Editing a minibinder against aldose 1-epimerase

The target is aldose 1-epimerase from Coriobacteriales, possibly one domain of it, an enzyme that interconverts the alpha and beta forms of sugars.

Target sequence: MSEIISISSDSLTASIDTMGAQLMSLRKGESEYLWQGDSNWWPRRAPILFPIVGVLKDGKAKSAEGTVSLSRHGLARLNQFEVVEKSNSSVTLQLKSTEETRKSYPYSFELRLIFSVANNTLTQTYEVTNPANVVLPFTLGAHPAFNIPVPGVESTSLDQYCLTFTRSWTSYGPSITDEGLCDYATPQRLIVNSDTLPLSWELIDREKTITLENVPDRRIVLTSNVTANSIESDTEDAITNDVYETHGIQMDFEGFDYLGIWSAAPGCPFVALEPWCGIADTIDTDGIFEHKPGIISLEPKQSITKTLSITVF

Starting binder, 70 residues: KKKRFYIVRIVNYEGEDLLLAGRKEDGKWILYIYKIKKRKGRKLTLKYLEKKEAESSSKIALFDLMLKYQ

The predicted pose of the binder on its target:
């Protein structure tokens, strides 16, 4: 049955729902960084994406072991995980394939989600084990939504926020159709020789889901960029005007080749920042699951891990 | 002289209250470090301690430098 599990460091508390292994809260003191699921906008907060990210064209694909028939984002977020390890600062949740999951995804698998906190950082690790004698094809991803405004920041509009990258770059990624398919014939070029992507409700409304490939060093920082502080120097002491501290979110997602950026509608009080190992089907897919962009092909009896972290400040 | 900072944190580091203030100078991110001498609401009286250059021209390198004081 569903249970909410809390883990803590000295400064950070996270809660996880065993249903879907979903991060439900990420708090520094009284400051809640994670979107809290107001159903007037979007009832989820941080669903786990497995064994697909986004959609399959027509809801299905052929594969070596049979037809894969999955709804958007796959099956993990719809299933109860078992707690297999727990401490004050860490929890490991596990979902194993069943006869029921094999009806829609005809593979055996063992999926673990390992959440831990240290200092102001939450770490989320996927561990996928292939217990079978056939190759296991999958993608996976995260979908955390962060409150706008970021706690402690007076900027209430996404228009006053930006993403910062580790170096200047020119981005690439597909556009998204109304059906949720990736369209590489009309790619997005949203960052041109810049280390910053200004966000806005107009950008979100126009692009729907932004997909950025190969983010430099797989690192981003979200902050507001509109408040300035002035420090006046004299011969001995410096004096400030009113001081407004910078608050934000840093994500590290080495091993995730895609970053999705999404919100439910203009004015929605969150932005989702979504590391993915794969993407939705393309318009021109051949319908073969193993050919999906970003597919991971895990050899029999092997395991793989993917780790992302969220640092709040 | 007045300096403008868009990135500011207040931390307690080794028992001292510090203001960490970042600004870009000549294409480089510079972290200014001040001791907080007096605090009245949002207004602070500061003593300049030192400044340090971030390891790259990216604002993220400034955030990394600031994290060393937390």
């Amino acid at each position: 049955m569903s249970e909410i599990i809390s883990i803590s460091s000295d400064s950070l508390t996270a809660s996880i729902d065993t249903m879907g292994a979903q991060l439900m809260s990420l708090r520094k003191g009284e400051s809640e960084y994670l979107w809290q699921g107001d159903s007037n906008w979007w009832p989820r907060r941080a669903p786990i994406l497995f064994p697909i990210v986004g959609v399959l064209k027509d809801g299905k694909a052929k594969s070596a072991e049979g037809t894969v028939s999955l709804s958007r984002h796959g099956l993990a977020r719809l299933n109860q995980f078992e707690v297999v390890e727990k401490s004050n600062s860490s929890v490991t949740l596990q979902l194993k394939s069943t006869e029921e999951t094999r009806k829609s995804y005809p593979y055996s698998f063992e999926l673990r989600l390992i959440f831990s906190v240290a200092n102001n950082t939450l770490t989320q690790t996927y561990e996928v084990t292939n217990p079978a004698n056939v190759v296991l094809p999958f993608t996976l991803g995260a979908h955390p939504a962060f409150n706008i405004p970021v706690p402690g920041v007076e900027s209430t509009s996404l228009d006053q926020y930006c993403l910062t990258f580790t170096r200047s770059w020119t981005s690439y990624g597909p556009s998204i159709t109304d059906e949720g398919l990736c369209d590489y014939a009309t790619p997005q070029r949203l960052i041109v020789n810049s280390d910053t992507l200004p966000l806005s409700w107009e950008l979100i409304d126009r692009e729907k889901t932004i997909t950025l490939e190969n983010v430099p060093d797989r690192r981003i920082v979200l902050t507001s960029n509109v408040t300035a502080n002035s420090i006046e120097s004299d011969t001995e002491d410096a004096i400030t005007n009113d001081v407004y501290e910078t608050h934000g979110i840093q994500m590290d997602f080495e091993g995730f080749d895609y970053l999705g950026i999404w919100s439910a509608a203009p004015g929605c009080p969150f932005v989702a920042l979504e590391p993915w190992c794969g993407i939705a089907d393309t318009i021109d897919t051949d319908g073969i699951f193993e050919h999906k962009p970003g597919i991971i092909s895990l050899e029999p009896k092997q395991s793989i891990t993917k780790t992302l972290s969220i640092t709040v400040f | 002289k007045k300096k403008r900072f868009y990135i500011v944190r207040i931390v307690n580091y080794e028992g001292e209250d510090l203001l960490l203030a970042g600004r870009k100078e000549d294409g480089k991110w510079i972290l200014y470090i001040y001791k907080i001498k007096k605090r009245k609401g949002r207004k602070l009286t500061l003593k300049y301690l030192e400044k340090k250059e971030a390891e790259s021209s990216s604002k993220i390198a400034l955030f990394d430098l600031m994290l060393k004081y937390q």

The site includes an acid-rich target stretch from Ala228 to Thr246, which hydrogen-bonds backbone to backbone with the binder's first and fourth strands. Nearby, the binder's helix rests on a patch that includes the target's Thr164, Val221 and Phe313. All structures and outcomes here come from computer prediction rather than measurement. Edited residues always belong to the binder, and the residues they touch belong to the target.

The first design changes Leu46 to Val and Ile60 to Val. Leu46, in the fourth strand, packs against Ile231, Ala238 and Thr240; Ile60, in the helix, lies across Thr164 to Thr166 and Arg219 to Val221. When it comes to these edits, predicted binding gets better, and both are carried forward. Val46 keeps only Ala238 and Val60 lets go of Ile220, while the binder's Phe63 gains Thr246 and its Leu67 gains Thr311. Smaller hydrophobic side chains may let the helix settle differently, though neither edit can be credited alone.

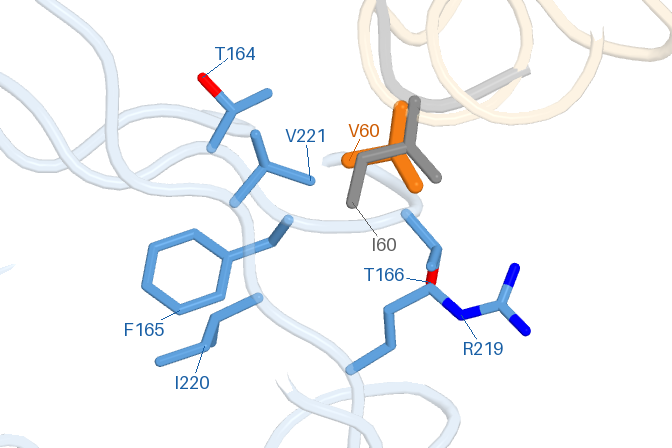
Ile60 to Val near the target's Thr164, Thr166 and Val221, with the old side chain gray, the new one orange and target residues blue. In every panel, a dashed line is a polar contact in that particular model; the text follows the consensus of the predictions, so the two can differ.

Next, Lys59 goes to Trp and Leu67 to Phe, both in the helix. Lys59 touches Thr164, and Leu67 touches Thr311 and Phe313. What this pair produces is weaker predicted binding, so it is dropped. Trp59 still touches only Thr164, Phe67 loses Thr311, and the binder's Arg9 loses its salt bridge to Glu245. The rings add bulk without finding new partners, which may unsettle the fit.

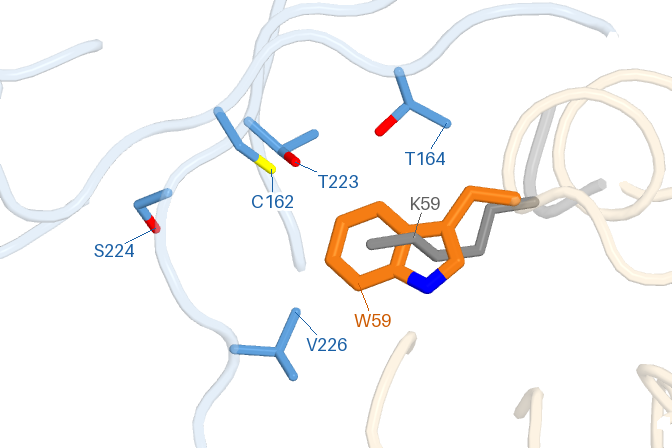
Lys59 to Trp near the target's Cys162, Thr164 and Thr223.

Another design takes Lys59 to Pro and Gln70 to Asn. Lys59 rests on Thr164, while the terminal Gln70 grazes Lys28, Asn120 and Phe313. Against the running best, the computed outcome is flat for binding, and neither edit stays. Pro59 keeps Thr164, and Asn70 packs on Asn120 and hydrogen-bonds to the Val312 backbone. Proline is probably tolerated because it falls at the start of the helix.

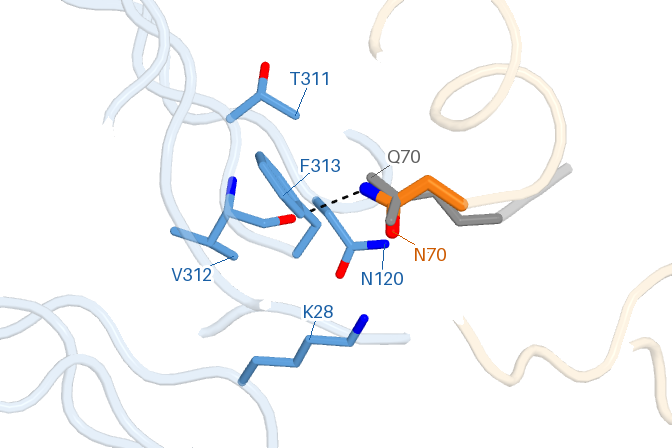
Gln70 to Asn near the target's Asn120, Val312 and Phe313.

Now come Arg42 to Asn, Ser58 to Thr, Val60 to Arg and Leu67 to Ala. Arg42, in a loop, forms a salt bridge with Glu154 and grips Asp242 to Tyr244. Ser58 hydrogen-bonds to the Phe165 backbone, Val60 covers the patch around Thr164 and Val221, and Leu67 touches Thr311 and Phe313. The predicted outcome for binding is a steep decline, and the set is discarded. Asn42 loses Glu154 and Asp242, Thr58 only brushes Thr166, and Ala67 has no lasting contact. Arg60 finds a salt bridge to Asp217 but abandons most of the patch, probably a poor trade for hydrophobic packing, though any of these edits could contribute.

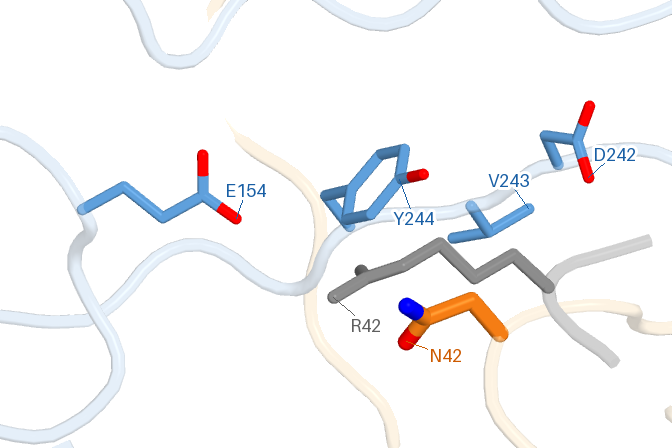
Arg42 to Asn near the target's Glu154, Asp242 and Tyr244.

The following design combines Ile7 to Asn, Arg42 to Asn, Val46 to Ile and Leu67 to Ala. Ile7, in the first strand, packs on Thr246, and Val46 holds Ala238; Arg42 and Leu67 sit as just described. With these edits, modelled binding gets much worse, and the running best stands. Asn7 hardly reaches Thr246, Ile46 shifts its backbone bond to Ile239, and Asn42 and Ala67 shed the same partners as before. Those two edits recur in both large declines, which makes them suspects without separating them.

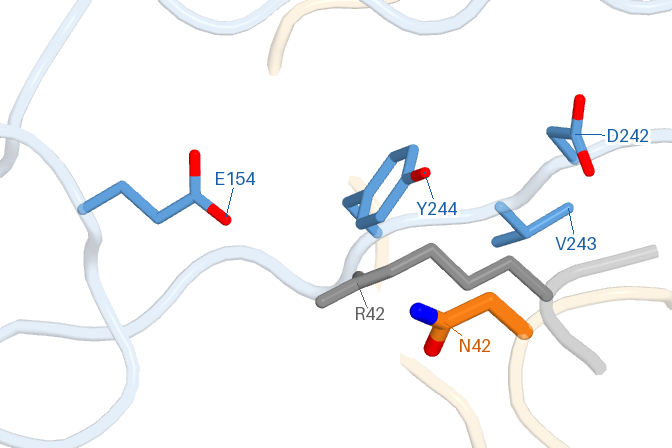
Arg42 to Asn beside the target's Glu154, Val243 and Tyr244.

Then Lys43 goes to Leu and Ser58 to Thr. Lys43, in the fourth strand, forms a salt bridge with Asp242, and Ser58, just before the helix, bonds to the Phe165 backbone. The pair yields weaker predicted binding and is set aside. Leu43 packs on Asn241 and Asp242 but cannot pair with a charge, and Thr58 moves its hydrogen bond to Thr166. Either the lost salt bridge or the shifted bond could be responsible.

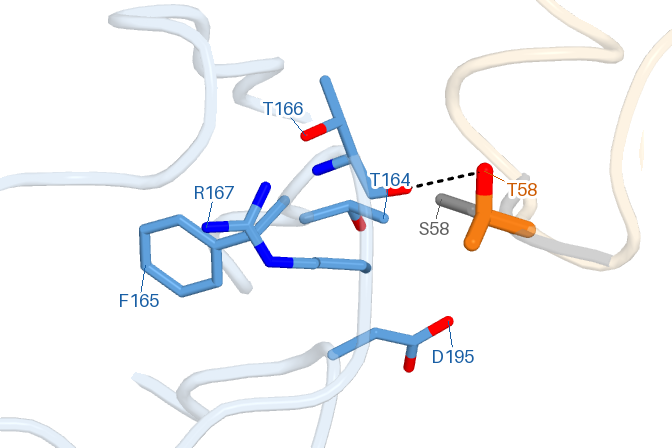
Ser58 to Thr near the target's Phe165, Thr166 and Arg167.

The next edits are Ile7 to Gln, Arg9 to Ala, Ile10 to Lys and Lys37 to Tyr. Ile7 touches Thr246, Ile10 touches Glu245, and Lys37, in the third strand, pairs with Asp237. Arg9 bonds to Glu245, Thr246 and His247 and packs on Phe313, close to the like charge of Lys28. Relative to the running best, the computed outcome is negative for binding, so none is kept. Lys10 preserves its contacts, but Gln7, Ala9 and Tyr37 only skim Thr246, Glu245 and Asp237 respectively. Thinner packing along the first strand and lost charge pairs are both plausible causes.

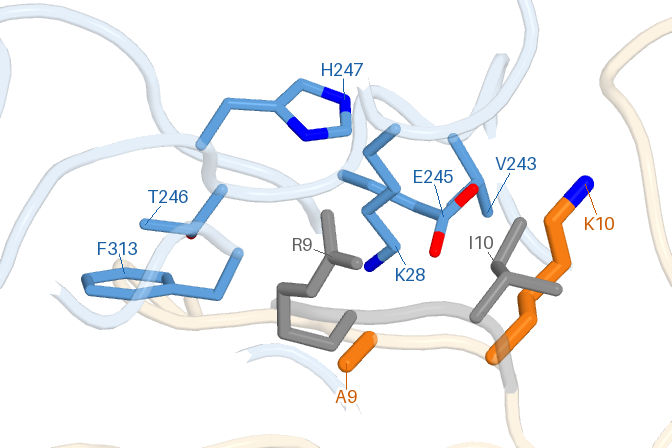
Arg9 to Ala and Ile10 to Lys near the target's Glu245, Thr246 and Phe313.

Another design changes Arg9 to His and Arg42 to Ile. The old arginines form salt bridges with Glu245 and Glu154 respectively, and Arg42 also holds the Val243 backbone. The predicted result for binding is a decline, and both edits are dropped. His9 still reaches Glu245, Thr246 and Phe313, while Ile42 keeps its packing but loses Glu154 and the side-chain bond to Val243. Removing Arg42 has again accompanied a setback, suggesting that its long, charged side chain suits this acidic spot, though His9 may share the blame.

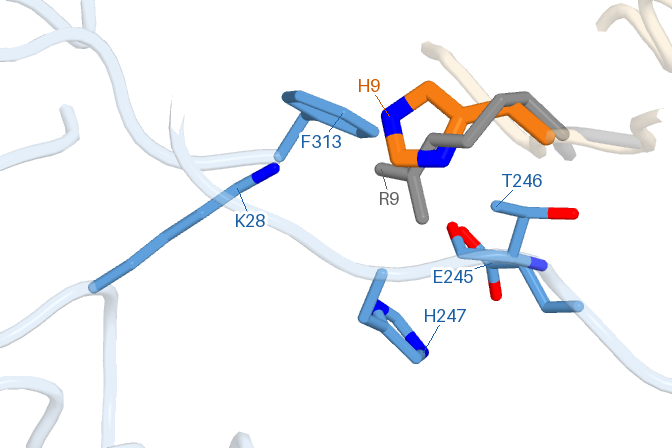
Arg9 to His near the target's Lys28, Glu245 and Phe313.

In the first strand, Phe5 now goes to Trp and Ile10 to Met. Phe5 packs on Ile231 and pairs its backbone with Asn229, and Ile10 rests on Glu245. As for these edits, predicted binding stays about where it was, and neither is adopted. Met10 matches the old contacts, and Trp5 packs on Asn229 and Ile231 but loses the backbone bond. The binder's Lys1 releases Ser233 while its Lys43 gains Ile239, so gains and losses may cancel.

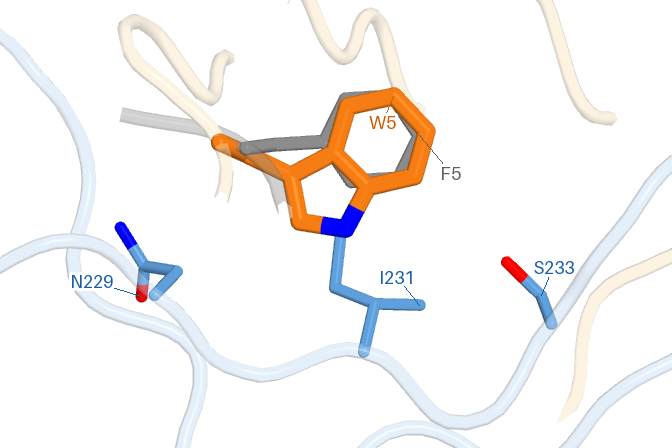
Phe5 to Trp near the target's Asn229, Ile231 and Ser233.

Next come Lys2 to Ile, Val8 to Leu, Leu44 to Ser and Phe63 to Arg. Lys2 touches Glu232; Val8 packs on Asn229 and bonds to Thr246; Leu44 bonds to Thr240 and packs on Val243; Phe63 covers Val221, Thr223, Thr246 and Phe313. What they produce is far weaker predicted binding, and all are discarded. The binder has no reliable placement, so new contacts cannot be read. A charge on the hydrophobic helix face, or lost packing at position 44, would be a reasonable but untested explanation.

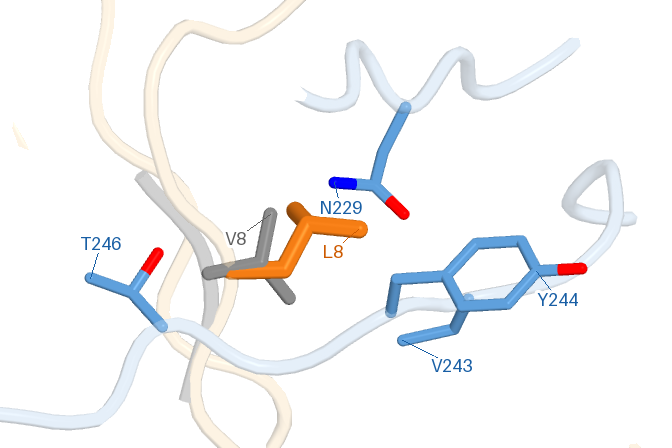
Val8 to Leu, laid onto the earlier design's pose, near the target's Asn229, Val243 and Thr246.

The following design takes Thr45 to Ile and Leu67 to Ile. Thr45, in the fourth strand, packs on Asp237, and Leu67 on Thr311 and Phe313. Compared with the running best, the computed outcome is about flat for binding, so nothing is carried forward. Ile45 keeps Asp237, while Ile67 merely grazes Gln250. The packing of Leu67 therefore looks dispensable, which shifts some suspicion for the earlier large declines toward the loss of Arg42.

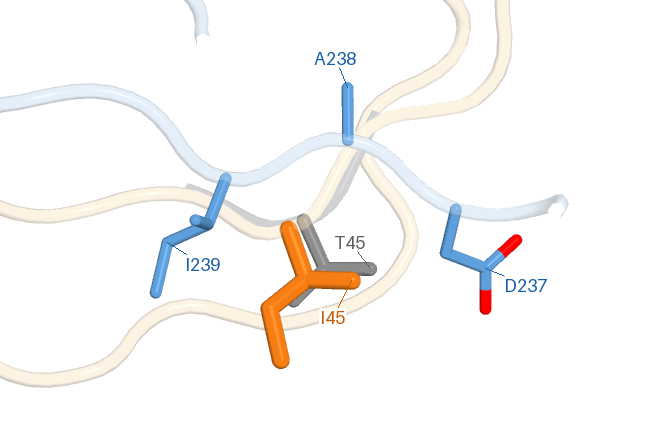
Thr45 to Ile near the target's Asp237, Ala238 and Ile239.

At the binder's N-terminal end, Lys1 goes to Ser, Lys2 to Ile, Lys3 to Met and Arg9 to Met. Lys1 and Lys3 make backbone bonds with Ser233 and Ile231, Lys2 touches Glu232, and Arg9 lies among Glu245, Phe313 and Lys28. The predicted outcome for binding is an improvement, and this becomes the running best. Ser1 adds hydrogen bonds to Ser233 and Asp234, Met3 adds packing on Ser233, and Ile2 makes only glancing contact. Met9 gives up the polar bonds but keeps Phe313, so the Glu245 salt bridge appears unnecessary. The closer-fitting terminus may help, as may a long nonpolar side chain that avoids repelling Lys28.

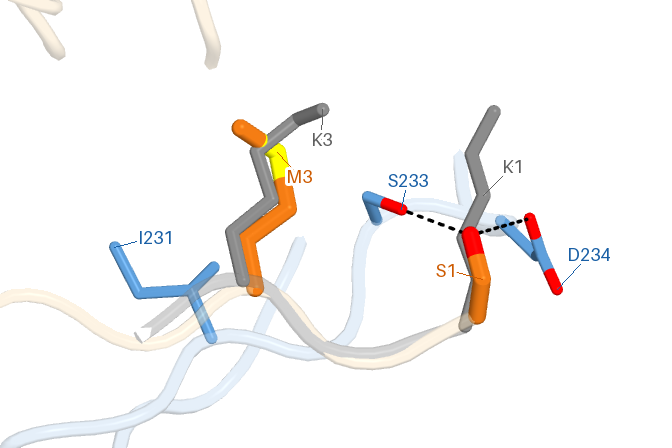
Lys1 to Ser and Lys3 to Met near the target's Ile231, Ser233 and Asp234.

Then Ile7 goes to Val and Phe63 to Ile. Ile7 packs on Thr246, and Phe63 on Val221, Thr223, Thr246 and Phe313. With this pair, modelled binding gets better, and both edits are carried forward. Val7 keeps Thr246, Ile63 keeps Val221 and Phe313, and the binder's Lys59 gains a hydrogen bond to Thr223. Trimming bulk while staying hydrophobic may allow a closer fit, although the two edits are not separated.

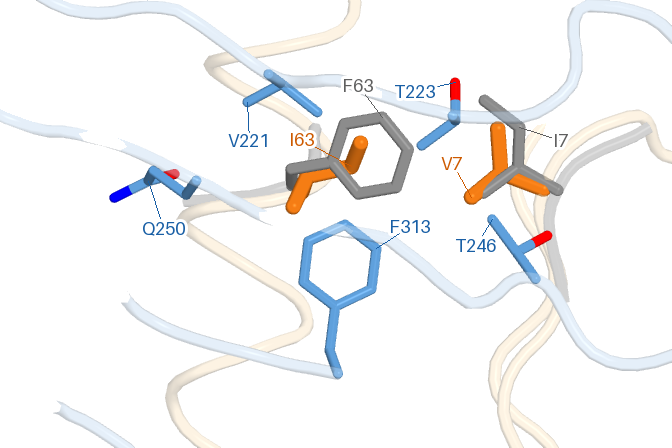
Phe63 to Ile and Ile7 to Val near the target's Val221, Thr246 and Phe313.

Another design reverses two charges, Arg4 to Glu and Glu14 to Lys. Arg4, in the first strand, brushes Asn229 and Ser230, and Glu14, in a loop, has no stable partner. What results is essentially unaltered predicted binding, and the running best remains. Glu4 packs on Ala228 and Lys14 stays unengaged, so both charges probably face mostly solvent.

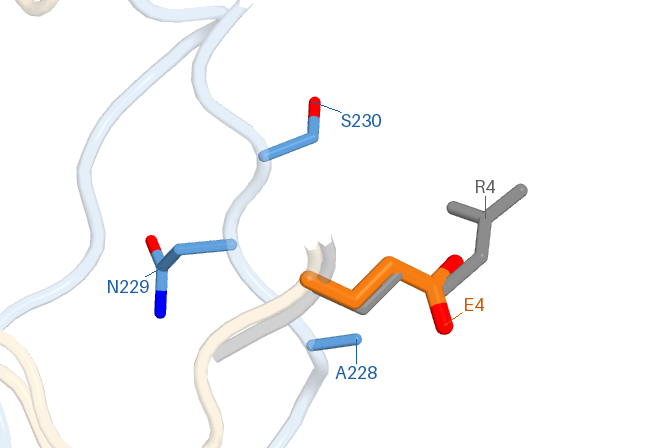
Arg4 to Glu near the target's Ala228, Asn229 and Ser230.

Arg4 to Glu is also paired with Lys28 to Arg. Arg4 skims Asn229 and Ser230, and the binder's own Lys28, in the third strand, makes no lasting contact. Set against the running best, the computed outcome is flat, and neither edit is kept. Glu4 only grazes Ala228 to Ser230 and Arg28 finds no partner, as expected for positions outside the core interface.

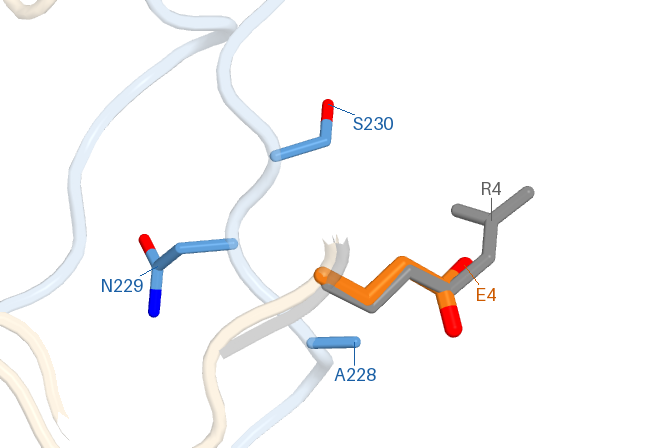
Arg4 to Glu beside the target's Ala228 to Ser230.

A further design joins Arg4 to Glu with Ser57 to Asn. Arg4 lightly touches Asn229 and Ser230, and Ser57, in the loop before the helix, lightly touches Asp195. The predicted outcome for binding is no real change, so the edits are left out. Both new residues keep the same faint contacts, and position 4 appears indifferent to the sign of its charge.

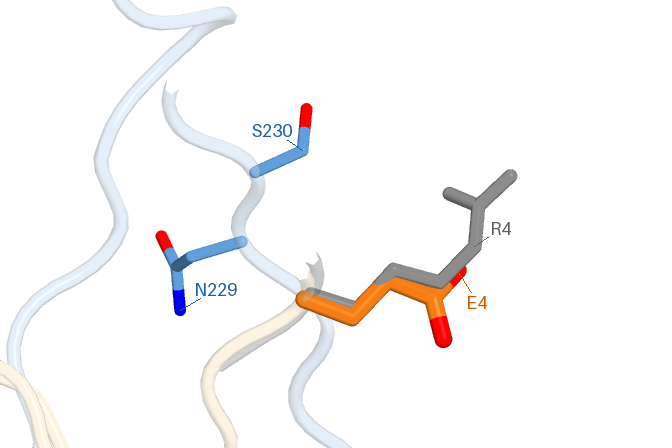
Arg4 to Glu near the target's Asn229 and Ser230.

The best design overall carries Ser1, Ile2, Met3, Val7, Met9, Val46, Val60 and Ile63. It is predicted to bind far better than the starting binder, with a confidently modelled interface.

Final sequence: SIMRFYVVMIVNYEGEDLLLAGRKEDGKWILYIYKIKKRKGRKLTVKYLEKKEAESSSKVALIDLMLKYQ

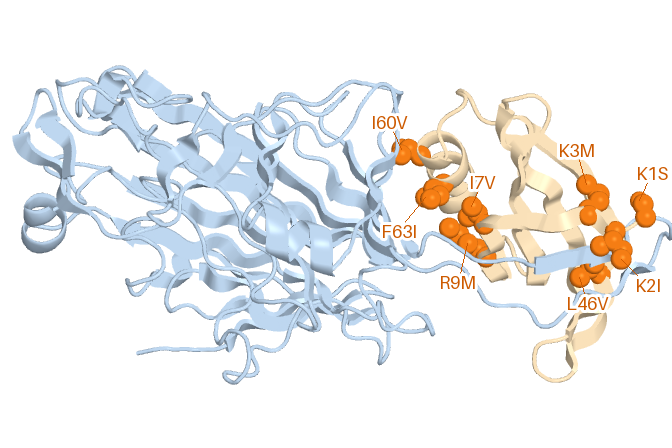
The final complex, with the target pale blue, the binder pale orange and side chains that differ from the start as orange spheres.

The predictions favor a binder that keeps its backbone pairing with the target: binder positions 1, 3 and 5 along Ser233, Ile231 and Asn229, positions 8 and 10 along Thr246 and Glu245, and positions 42, 44 and 46 along Val243, Thr240 and Ala238. They favor modest hydrophobic side chains, with Val7 on Thr246, Val46 on Ala238, Val60 and Ile63 over Val221, and Met9 on Phe313, plus a small hydrogen-bonding residue at position 1. The binder's Arg42, Lys43 and Lys37 suit the acidic stretch around Asp237 and Asp242, and its Ser58 and Leu44 are worth preserving. Binder positions 4, 14, 28 and 57 look permissive.

The predictions disfavor designs with arginine at 60 or 63, polar residues at 7, added aromatic bulk at 59 and 67, or a replacement for Arg42. Because every edit came with others, these preferences are inferences from patterns across designs.